# Antibody variants against a bacterial DUF86 domain-containing protein

The target is a bacterial DUF86 domain-containing protein.

Target sequence: MRHNHLVCVEDAIHACELILQFTLGMRDSDYYKDVKTKAAVERQFEIIGEALNRIKKIDISLLERIDNWEEIIGFRNVIAHGYDIVEDEIVWEAINKDIPVLLNQLNELLDC

Starting antibody Fv, with each chain numbered sequentially: VH: QVQLQESGPGLVKPSETLSLTCTVSGFSMEHFFFHWVRQAPGKGLEWLGVINSLEKSLYNTPFTSRLTISVDTSKNQFSLKLSSVTAADTAVYYCARSRATELDHWGQGTLVTVSS VL: EIVLTQSPDFQSVTPKEKVTITCRASQSVHKLLHWYQQKPDQSPKLLIKHASQLQSGIPSRFSGSGSGTDFTLTINSLEAEDAATYYCQQGADFPLTFGQGTKLEIK

Predicted starting complex, target first:
Amino acid sequence: MRHNHLVCVEDAIHACELILQFTLGMRDSDYYKDVKTKAAVERQFEIIGEALNRIKKIDISLLERIDNWEEIIGFRNVIAHGYDIVEDEIVWEAINKDIPVLLNQLNELLDC
Amino acid sequence: QVQLQESGPGLVKPSETLSLTCTVSGFSMEHFFFHWVRQAPGKGLEWLGVINSLEKSLYNTPFTSRLTISVDTSKNQFSLKLSSVTAADTAVYYCARSRATELDHWGQGTLVTVSS
Amino acid sequence: EIVLTQSPDFQSVTPKEKVTITCRASQSVHKLLHWYQQKPDQSPKLLIKHASQLQSGIPSRFSGSGSGTDFTLTINSLEAEDAATYYCQQGADFPLTFGQGTKLEIK
Repeated sequence: MRHNHLVCVEDAIHACELILQFTLGMRDSDYYKDVKTKAAVERQFEIIGEALNRIKKIDISLLERIDNWEEIIGFRNVIAHGYDIVEDEIVWEAINKDIPVLLNQLNELLDC
Repeated sequence: QVQLQESGPGLVKPSETLSLTCTVSGFSMEHFFFHWVRQAPGKGLEWLGVINSLEKSLYNTPFTSRLTISVDTSKNQFSLKLSSVTAADTAVYYCARSRATELDHWGQGTLVTVSS
Repeated sequence: EIVLTQSPDFQSVTPKEKVTITCRASQSVHKLLHWYQQKPDQSPKLLIKHASQLQSGIPSRFSGSGSGTDFTLTINSLEAEDAATYYCQQGADFPLTFGQGTKLEIK
């Protein structure tokens, strides 16, 4: 078993944490207007997708504990190619409903 | 080893400001959210608000005009100030932390009585 | 804001019995529902996070289930030390909210 997957898990955990930390106290309308926060959050989603993709290449069975990992890996395409309003709403939903769940699941992987 | 501990006066006069401090240890504040929750005698739990190490905060609606939550990461502390208190603010006040929204560690609580 | 309604408010139970407590949310909270135990004169303690995940150090007789609006906390073989008040809490939307509590007493 390689320590590379633990580093990838830690990177994804940190990215999830930053997303939640950056958006605390915002409403959806605040997020839609905050170009700086949106750029930072989008970058963290890219880091998450890359980290999960690397875990997949190391040992795909590790992803069995991550709900919707295929969708998460591909999520940056939705961010990059959607309309601003539709894209923002999809990202906002992911922040509030999916990121807390993903963070919990990643911490479980860290515990082995 | 993770510890949160409330401190501050147990008695506050009506119309004055309730002020509490939570000191944390055993973890880095940068990874967590910090909450205040209170419980009036014989009643349930009431969430007051949250702050993070970036000083972003959110307060429960009834408290937005009276409540200030602050953080000082250099002291491993976050604090609560509730102004213009009345007898209705008598409660046990808890500090707690979360990684997301699950409050996984709590202080022991401190009773604050609002009385003349 | 999301209202959580627990049932029952109070239950007197015999040791070794199975106990079920429900929590119903006024709108979907997905899996972001957490359970706490509070013994008299103590702070709340996290039992179950994300509807069904047992917190480290909590006995396996505790379990949780549900998603969306309907959630259940189960104690499969009640012990005397489980006499306490139990609260659900949602993490899906701010402000965070708690259920009104369910008090369990031992017969």

All structures and effects on binding described here are computed predictions, not laboratory measurements.

## 1. Heavy L58I/R99G and light L32K

Heavy L58I/R99G with light L32K is predicted to be deleterious relative to the starting design. In CDR-H3, heavy R99 forms a salt bridge with target E17 and lies against L103 and N107, whereas glycine only grazes target L20 and L103. Light K32, in CDR-L1, trades leucine's packing against target P100 and V101 for hydrogen bonds to N96.

Heavy I58 adds a contact with target L24, but heavy V50 and L54 lose their packing. The loss of nonpolar contact may explain the result, though no single mutation can be blamed.

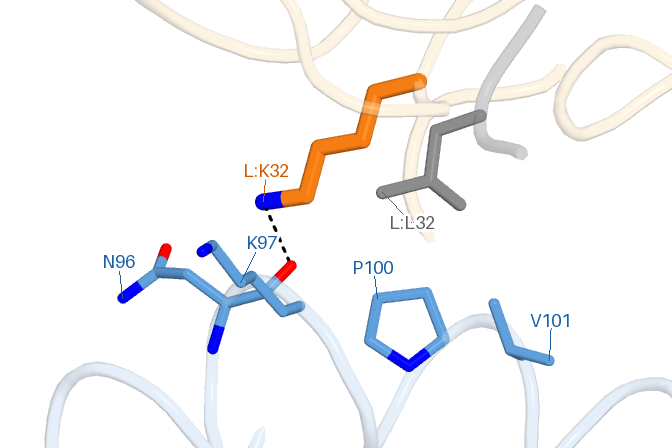
Light L32K near target N96, K97, P100 and V101, with the old side chain gray, the new one orange and target residues blue. These views use one predicted model apiece and draw its polar contacts as dashes; some don't hold up in repeat predictions, and the text doesn't count them.

## 2. Heavy F32Y

Heavy F32Y is predicted to be neutral, and the starting design is retained. Both residues at this CDR-H1 position hydrogen-bond to target Q21 through the backbone, which probably explains why an added side-chain hydroxyl matters little.

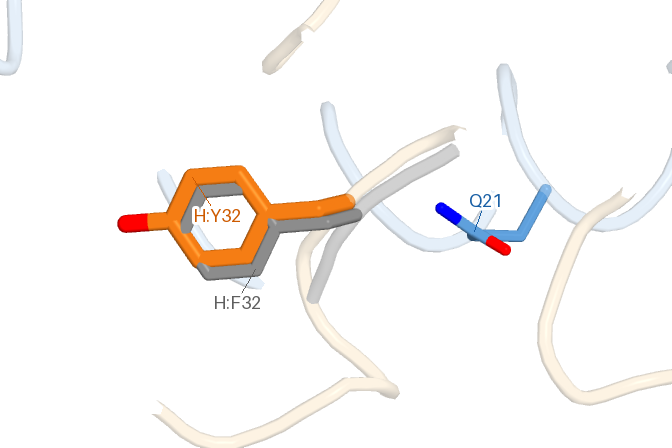
Heavy F32Y beside target Q21.

## 3. Light H50R/Q53P

Light H50R/Q53P is computed to be strongly unfavorable. In the starting CDR-L2, light H50 rests against target N104, while light Q53 hydrogen-bonds to N104 and touches E108. The variant cannot be placed reliably on the target. Arginine may be too long, or proline may distort the loop, but their effects are not separated.

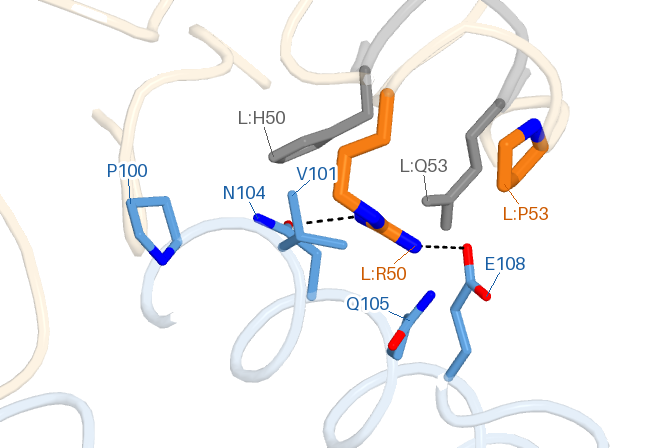
Light H50R/Q53P with target P100, V101, N104, Q105 and E108.

## 4. Heavy A100L

With heavy A100L, predicted affinity is much lower. The alanine in CDR-H3 sits against target P100, and the leucine variant yields no dependable model of the complex. A space suited to a methyl group plausibly cannot hold a larger, branched side chain.

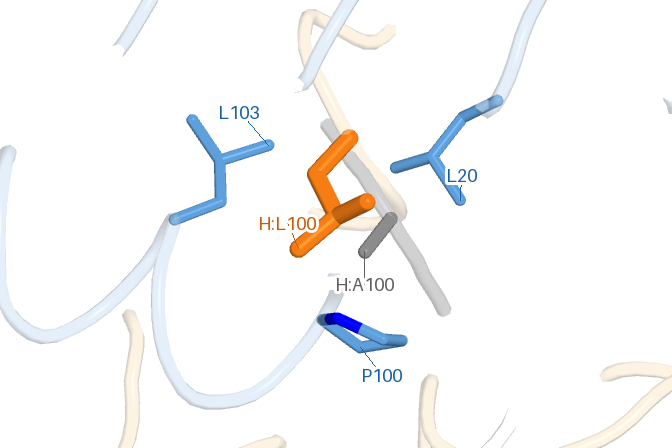
Heavy A100L near target L20, P100 and L103.

## 5. Heavy R99W

Heavy R99W is predicted to be severely damaging. Tryptophan cannot reproduce arginine's salt bridge to target E17, and its rigid ring may fit poorly beside target L103 and N107. This remains an inference, because the variant's binding geometry is uncertain.

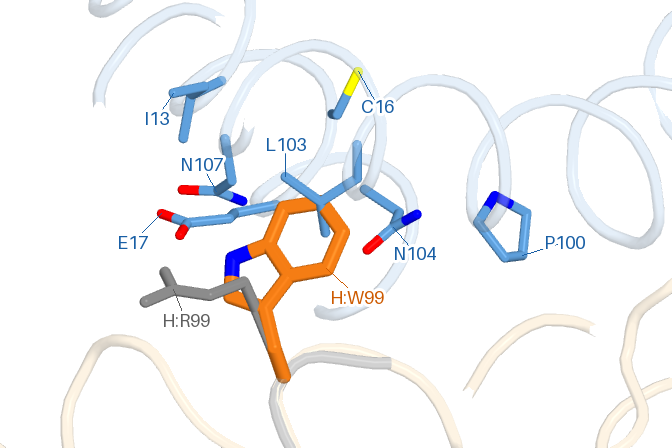
Heavy R99W laid onto the earlier design's pose, near target residues including E17, L103 and N107.

## 6. Light Q53S

Light Q53S is predicted to be beneficial, making this the best design so far. Glutamine hydrogen-bonds to target N104 and merely rests against E108, whereas serine hydrogen-bonds to both. A short polar side chain seems to suit these neighbors on the target helix. Elsewhere, light H50 gains contact with target P100, and heavy R99 loses contact with target L103.

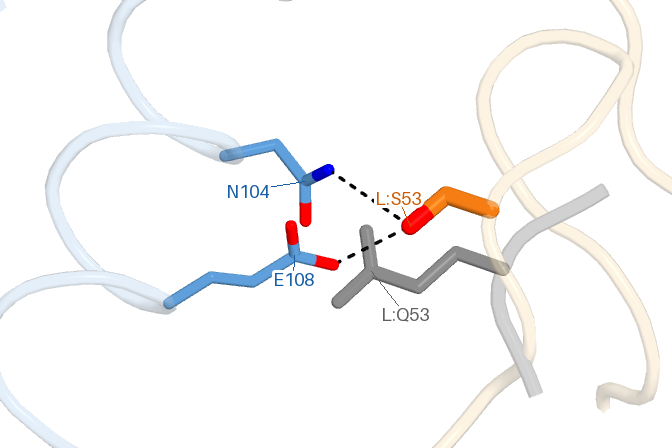
Light Q53S with target N104 and E108.

## 7. Heavy F33M

Added to design 6, heavy F33M is computed to be highly unfavorable. The CDR-H1 phenylalanine lies across target L20, Q21 and L24, and with methionine no convincing arrangement emerges. Since methionine is also hydrophobic, the ring's flat shape probably matters.

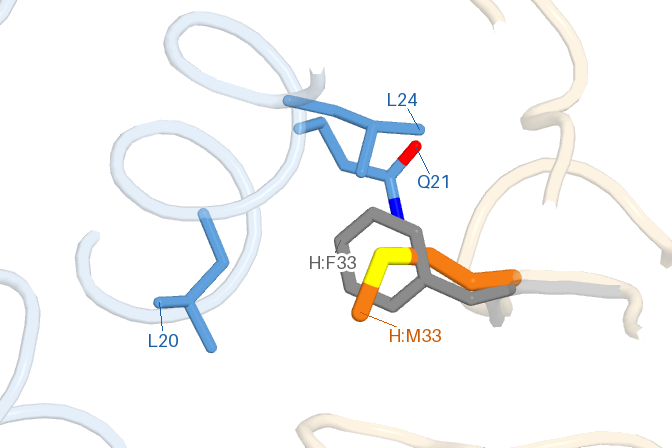
Heavy F33M laid onto the earlier design's pose, with target L20, Q21 and L24.

## 8. Heavy V50M/N52D

Predicted affinity is far lower for heavy V50M/N52D. Both original CDR-H2 residues touch target L24, and heavy N52 hydrogen-bonds to the backbone and side chain of target Q21. The new contacts cannot be modelled with confidence. Aspartate lacks asparagine's hydrogen-bond donor and methionine may crowd target L24, so either could be responsible.

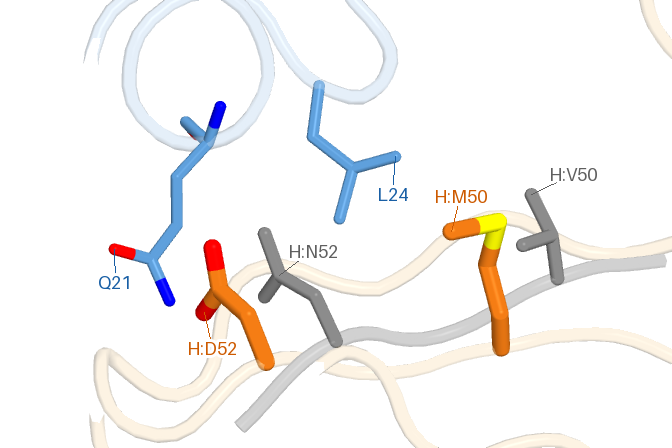
Heavy V50M/N52D beside target Q21 and L24.

## 9. Heavy S57K/R99L and light S53G

Heavy S57K/R99L with light S53G is predicted to be advantageous, and all three mutations carry forward. Heavy position 99 exchanges arginine's contact with target N107 for leucine's with L103, a reasonable hydrophobic match. Heavy K57 only brushes target L24 and G25, much as serine brushes G25. Light G53 gives up the hydrogen bonds to target N104 and E108, which suggests that the gain comes from the heavy chain.

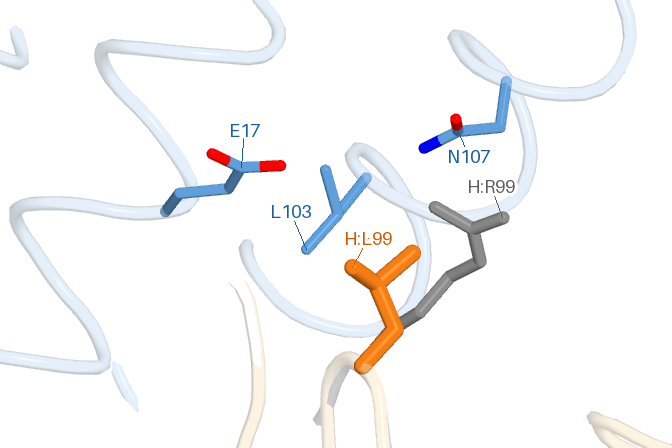
Heavy R99L with target E17, L103 and N107.

## 10. Heavy K57S/L99R

Heavy K57S/L99R lowers predicted affinity, so design 9 remains the best design so far. Heavy R99 forms a salt bridge with target E17 and touches N107 in place of L103, while heavy S57 stays peripheral. Because light G53 is unchanged, this reversal supports heavy K57 and L99 as a pair. It also shows that gaining a salt bridge need not improve a design.

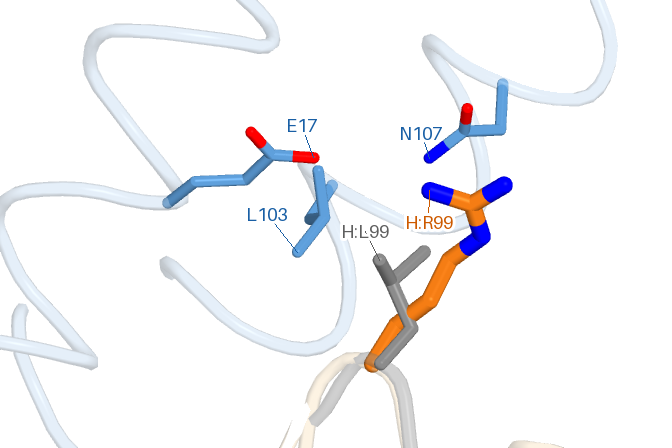
Heavy L99R with target E17, L103 and N107.

## 11. Heavy L99T and light L32Y/K49H

Heavy L99T with light L32Y/K49H is predicted to be strongly deleterious. Heavy T99 still meets target L103. Light Y32 keeps leucine's contact with target P100, adds K97 and V101, and hydrogen-bonds to the backbone of N96 and K97. In the framework, light H49 hydrogen-bonds to target N104, where lysine makes a packing contact. Light H50 loses its contact with target P100, but these changes do not readily explain so large a decline.

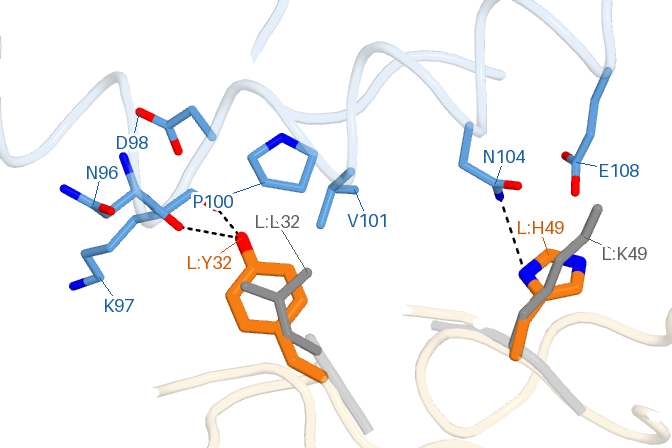
Light L32Y/K49H near target residues including N96, K97, P100, V101 and N104.

## 12. Heavy F33Y/K56Y

Heavy F33Y/K56Y is computed to be very unfavorable. Heavy F33 covers target L20, Q21 and L24, and heavy K56 lies along target F22 and L24, but the double tyrosine variant has no trustworthy placement. Burying a hydroxyl at heavy 33 could be costly, as could fitting a ring at heavy 56.

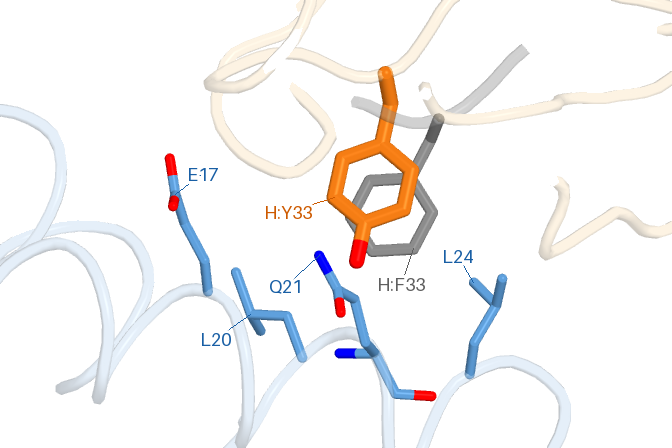
Heavy F33Y with target E17, L20, Q21 and L24.

## 13. Heavy E30D/N52D/S53T

Heavy E30D/N52D/S53T is predicted to be highly damaging. Heavy E30 and S53 only skim target Q21, whereas heavy N52 hydrogen-bonds to it. As in design 8, the complex is poorly defined. The shared heavy N52D is the natural suspect, although it is never tested alone.

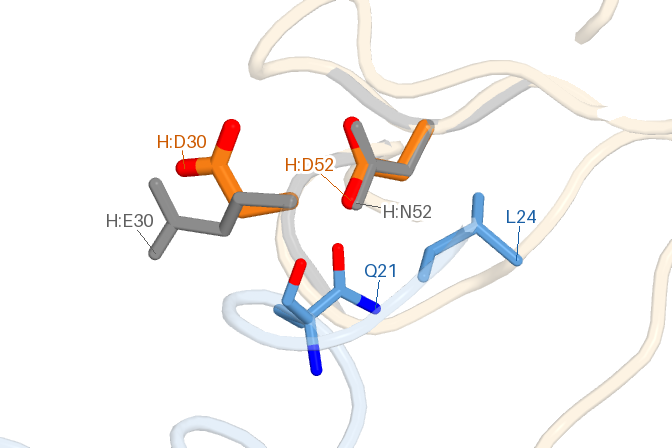
Heavy E30D/N52D laid onto the earlier design's pose, with target Q21 and L24.

## 14. Heavy H31L

Predicted affinity falls sharply with heavy H31L. This CDR-H1 histidine both touches and hydrogen-bonds to target E17. Leucine rests against target E17 and Q21 but offers the carboxylate no polar partner, so packing alone appears insufficient here.

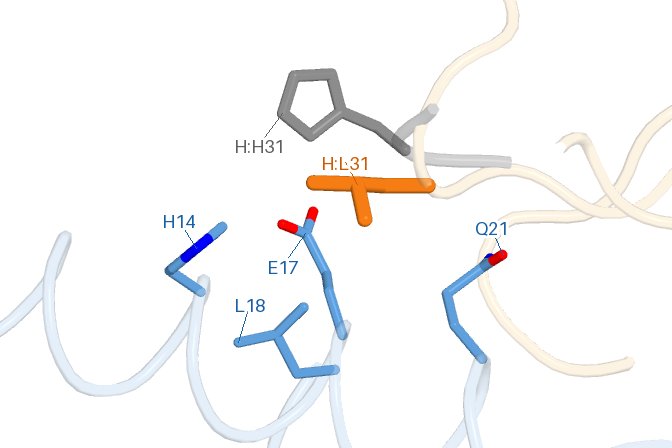
Heavy H31L with target H14, E17, L18 and Q21.

## 15. Heavy L58D and light G53S

Heavy L58D with light G53S is computed to be favorable, replacing design 9 as the best design so far. In CDR-H2, heavy D58 keeps leucine's contact with target G25 and adds a salt bridge to R27 in the same target loop. Light S53 restores a hydrogen bond to target N104, where glycine has no steady contact. Both polar interactions plausibly help, but their contributions cannot be separated.

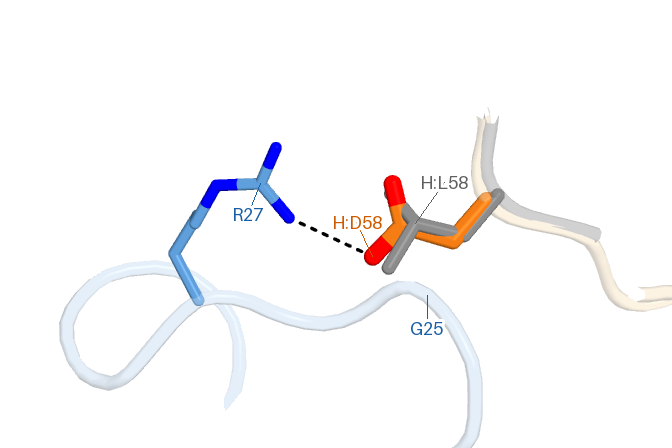
Heavy L58D beside target G25 and R27.

## 16. Heavy F33T

Heavy F33T is predicted to be severely deleterious. The variant's position on the target is unresolved, but a small polar residue is unlikely to cover target L20, Q21 and L24 as phenylalanine does. Together with design 7, this points to a need for the aromatic ring.

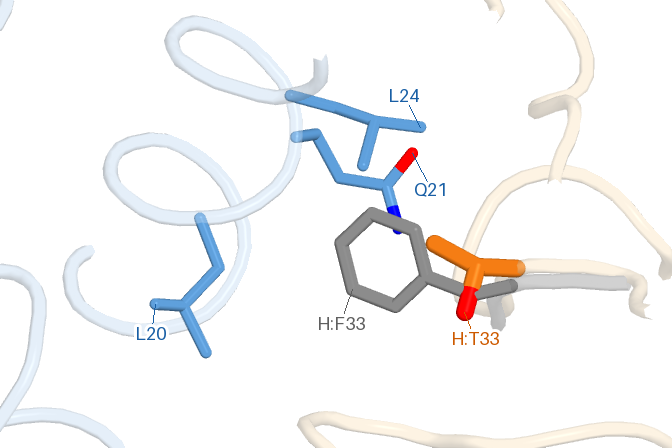
Heavy F33T laid onto the earlier design's pose, with target L20, Q21 and L24.

## 17. Heavy H31G

Heavy H31G gives much lower predicted affinity. Glycine loses the hydrogen bond to target E17 and scarcely reaches E17 or Q21. The antibody also shifts, and light K49 and S53 lose their contacts with target N104. The histidine may therefore help to orient the whole Fv.

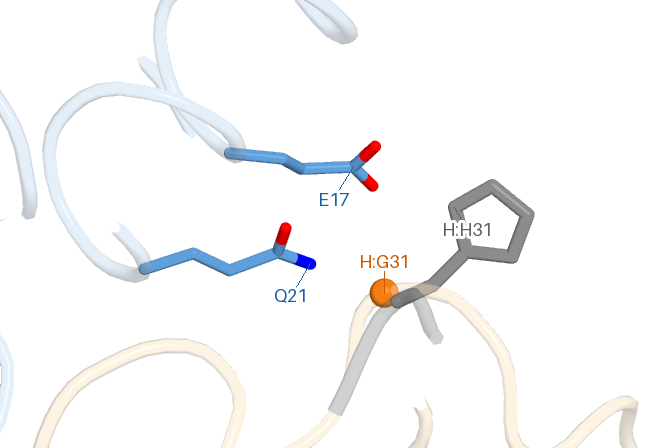
Heavy H31G with target E17 and Q21.

## 18. Heavy K57S/L99K

Heavy K57S/L99K is predicted to be tolerated, about level with design 15, and is not carried forward. Either residue at heavy 57 makes only marginal contact with target L24 and G25. Heavy K99 replaces leucine's packing against target L103 with glancing contacts to L20, L103 and N107. The contacts do not explain why this costs so little, but the result suggests that leucine is not essential.

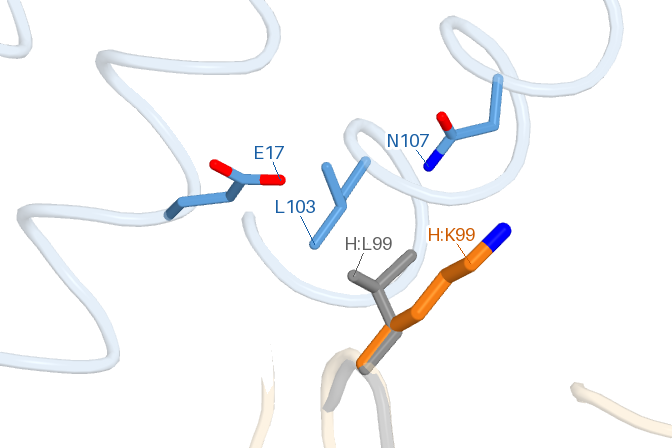
Heavy L99K with target E17, L103 and N107.

## The final design and what the target favors

Design 15 is the best overall. It differs from the start by heavy S57K/L58D/R99L and light Q53S, has a confidently modelled interface, and is predicted to be far more favorable.

Final sequence: VH: QVQLQESGPGLVKPSETLSLTCTVSGFSMEHFFFHWVRQAPGKGLEWLGVINSLEKKDYNTPFTSRLTISVDTSKNQFSLKLSSVTAADTAVYYCARSLATELDHWGQGTLVTVSS VL: EIVLTQSPDFQSVTPKEKVTITCRASQSVHKLLHWYQQKPDQSPKLLIKHASSLQSGIPSRFSGSGSGTDFTLTINSLEAEDAATYYCQQGADFPLTFGQGTKLEIK

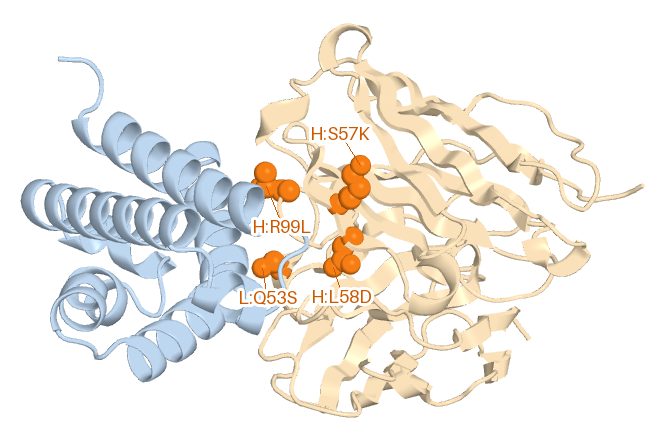
The final complex, with the target pale blue, the binder pale orange and side chains that differ from the start as orange spheres.

Along target E17 to L24, the predictions favor a hydrogen-bonding histidine at heavy 31, phenylalanine at heavy 33 and probably asparagine at heavy 52. Heavy V50, L54 and K56 and light F94 supply the surrounding packing. Aspartate at heavy 58 appears to complement target R27.

Along target P100 to E108, they favor a small alanine at heavy 100, and serine over glutamine at light 53, with light L32, K49 and H50 retained. Heavy 99 does well as leucine paired with heavy K57, and comparably as lysine paired with heavy S57.

The predictions argue most directly against leucine or glycine at heavy 31, methionine or threonine at heavy 33, tryptophan at heavy 99 and leucine at heavy 100. They also disfavor the combinations containing heavy N52D, heavy R99G, heavy F33Y/K56Y, light H50R/Q53P or light L32Y/K49H, although the responsible mutation in each remains uncertain.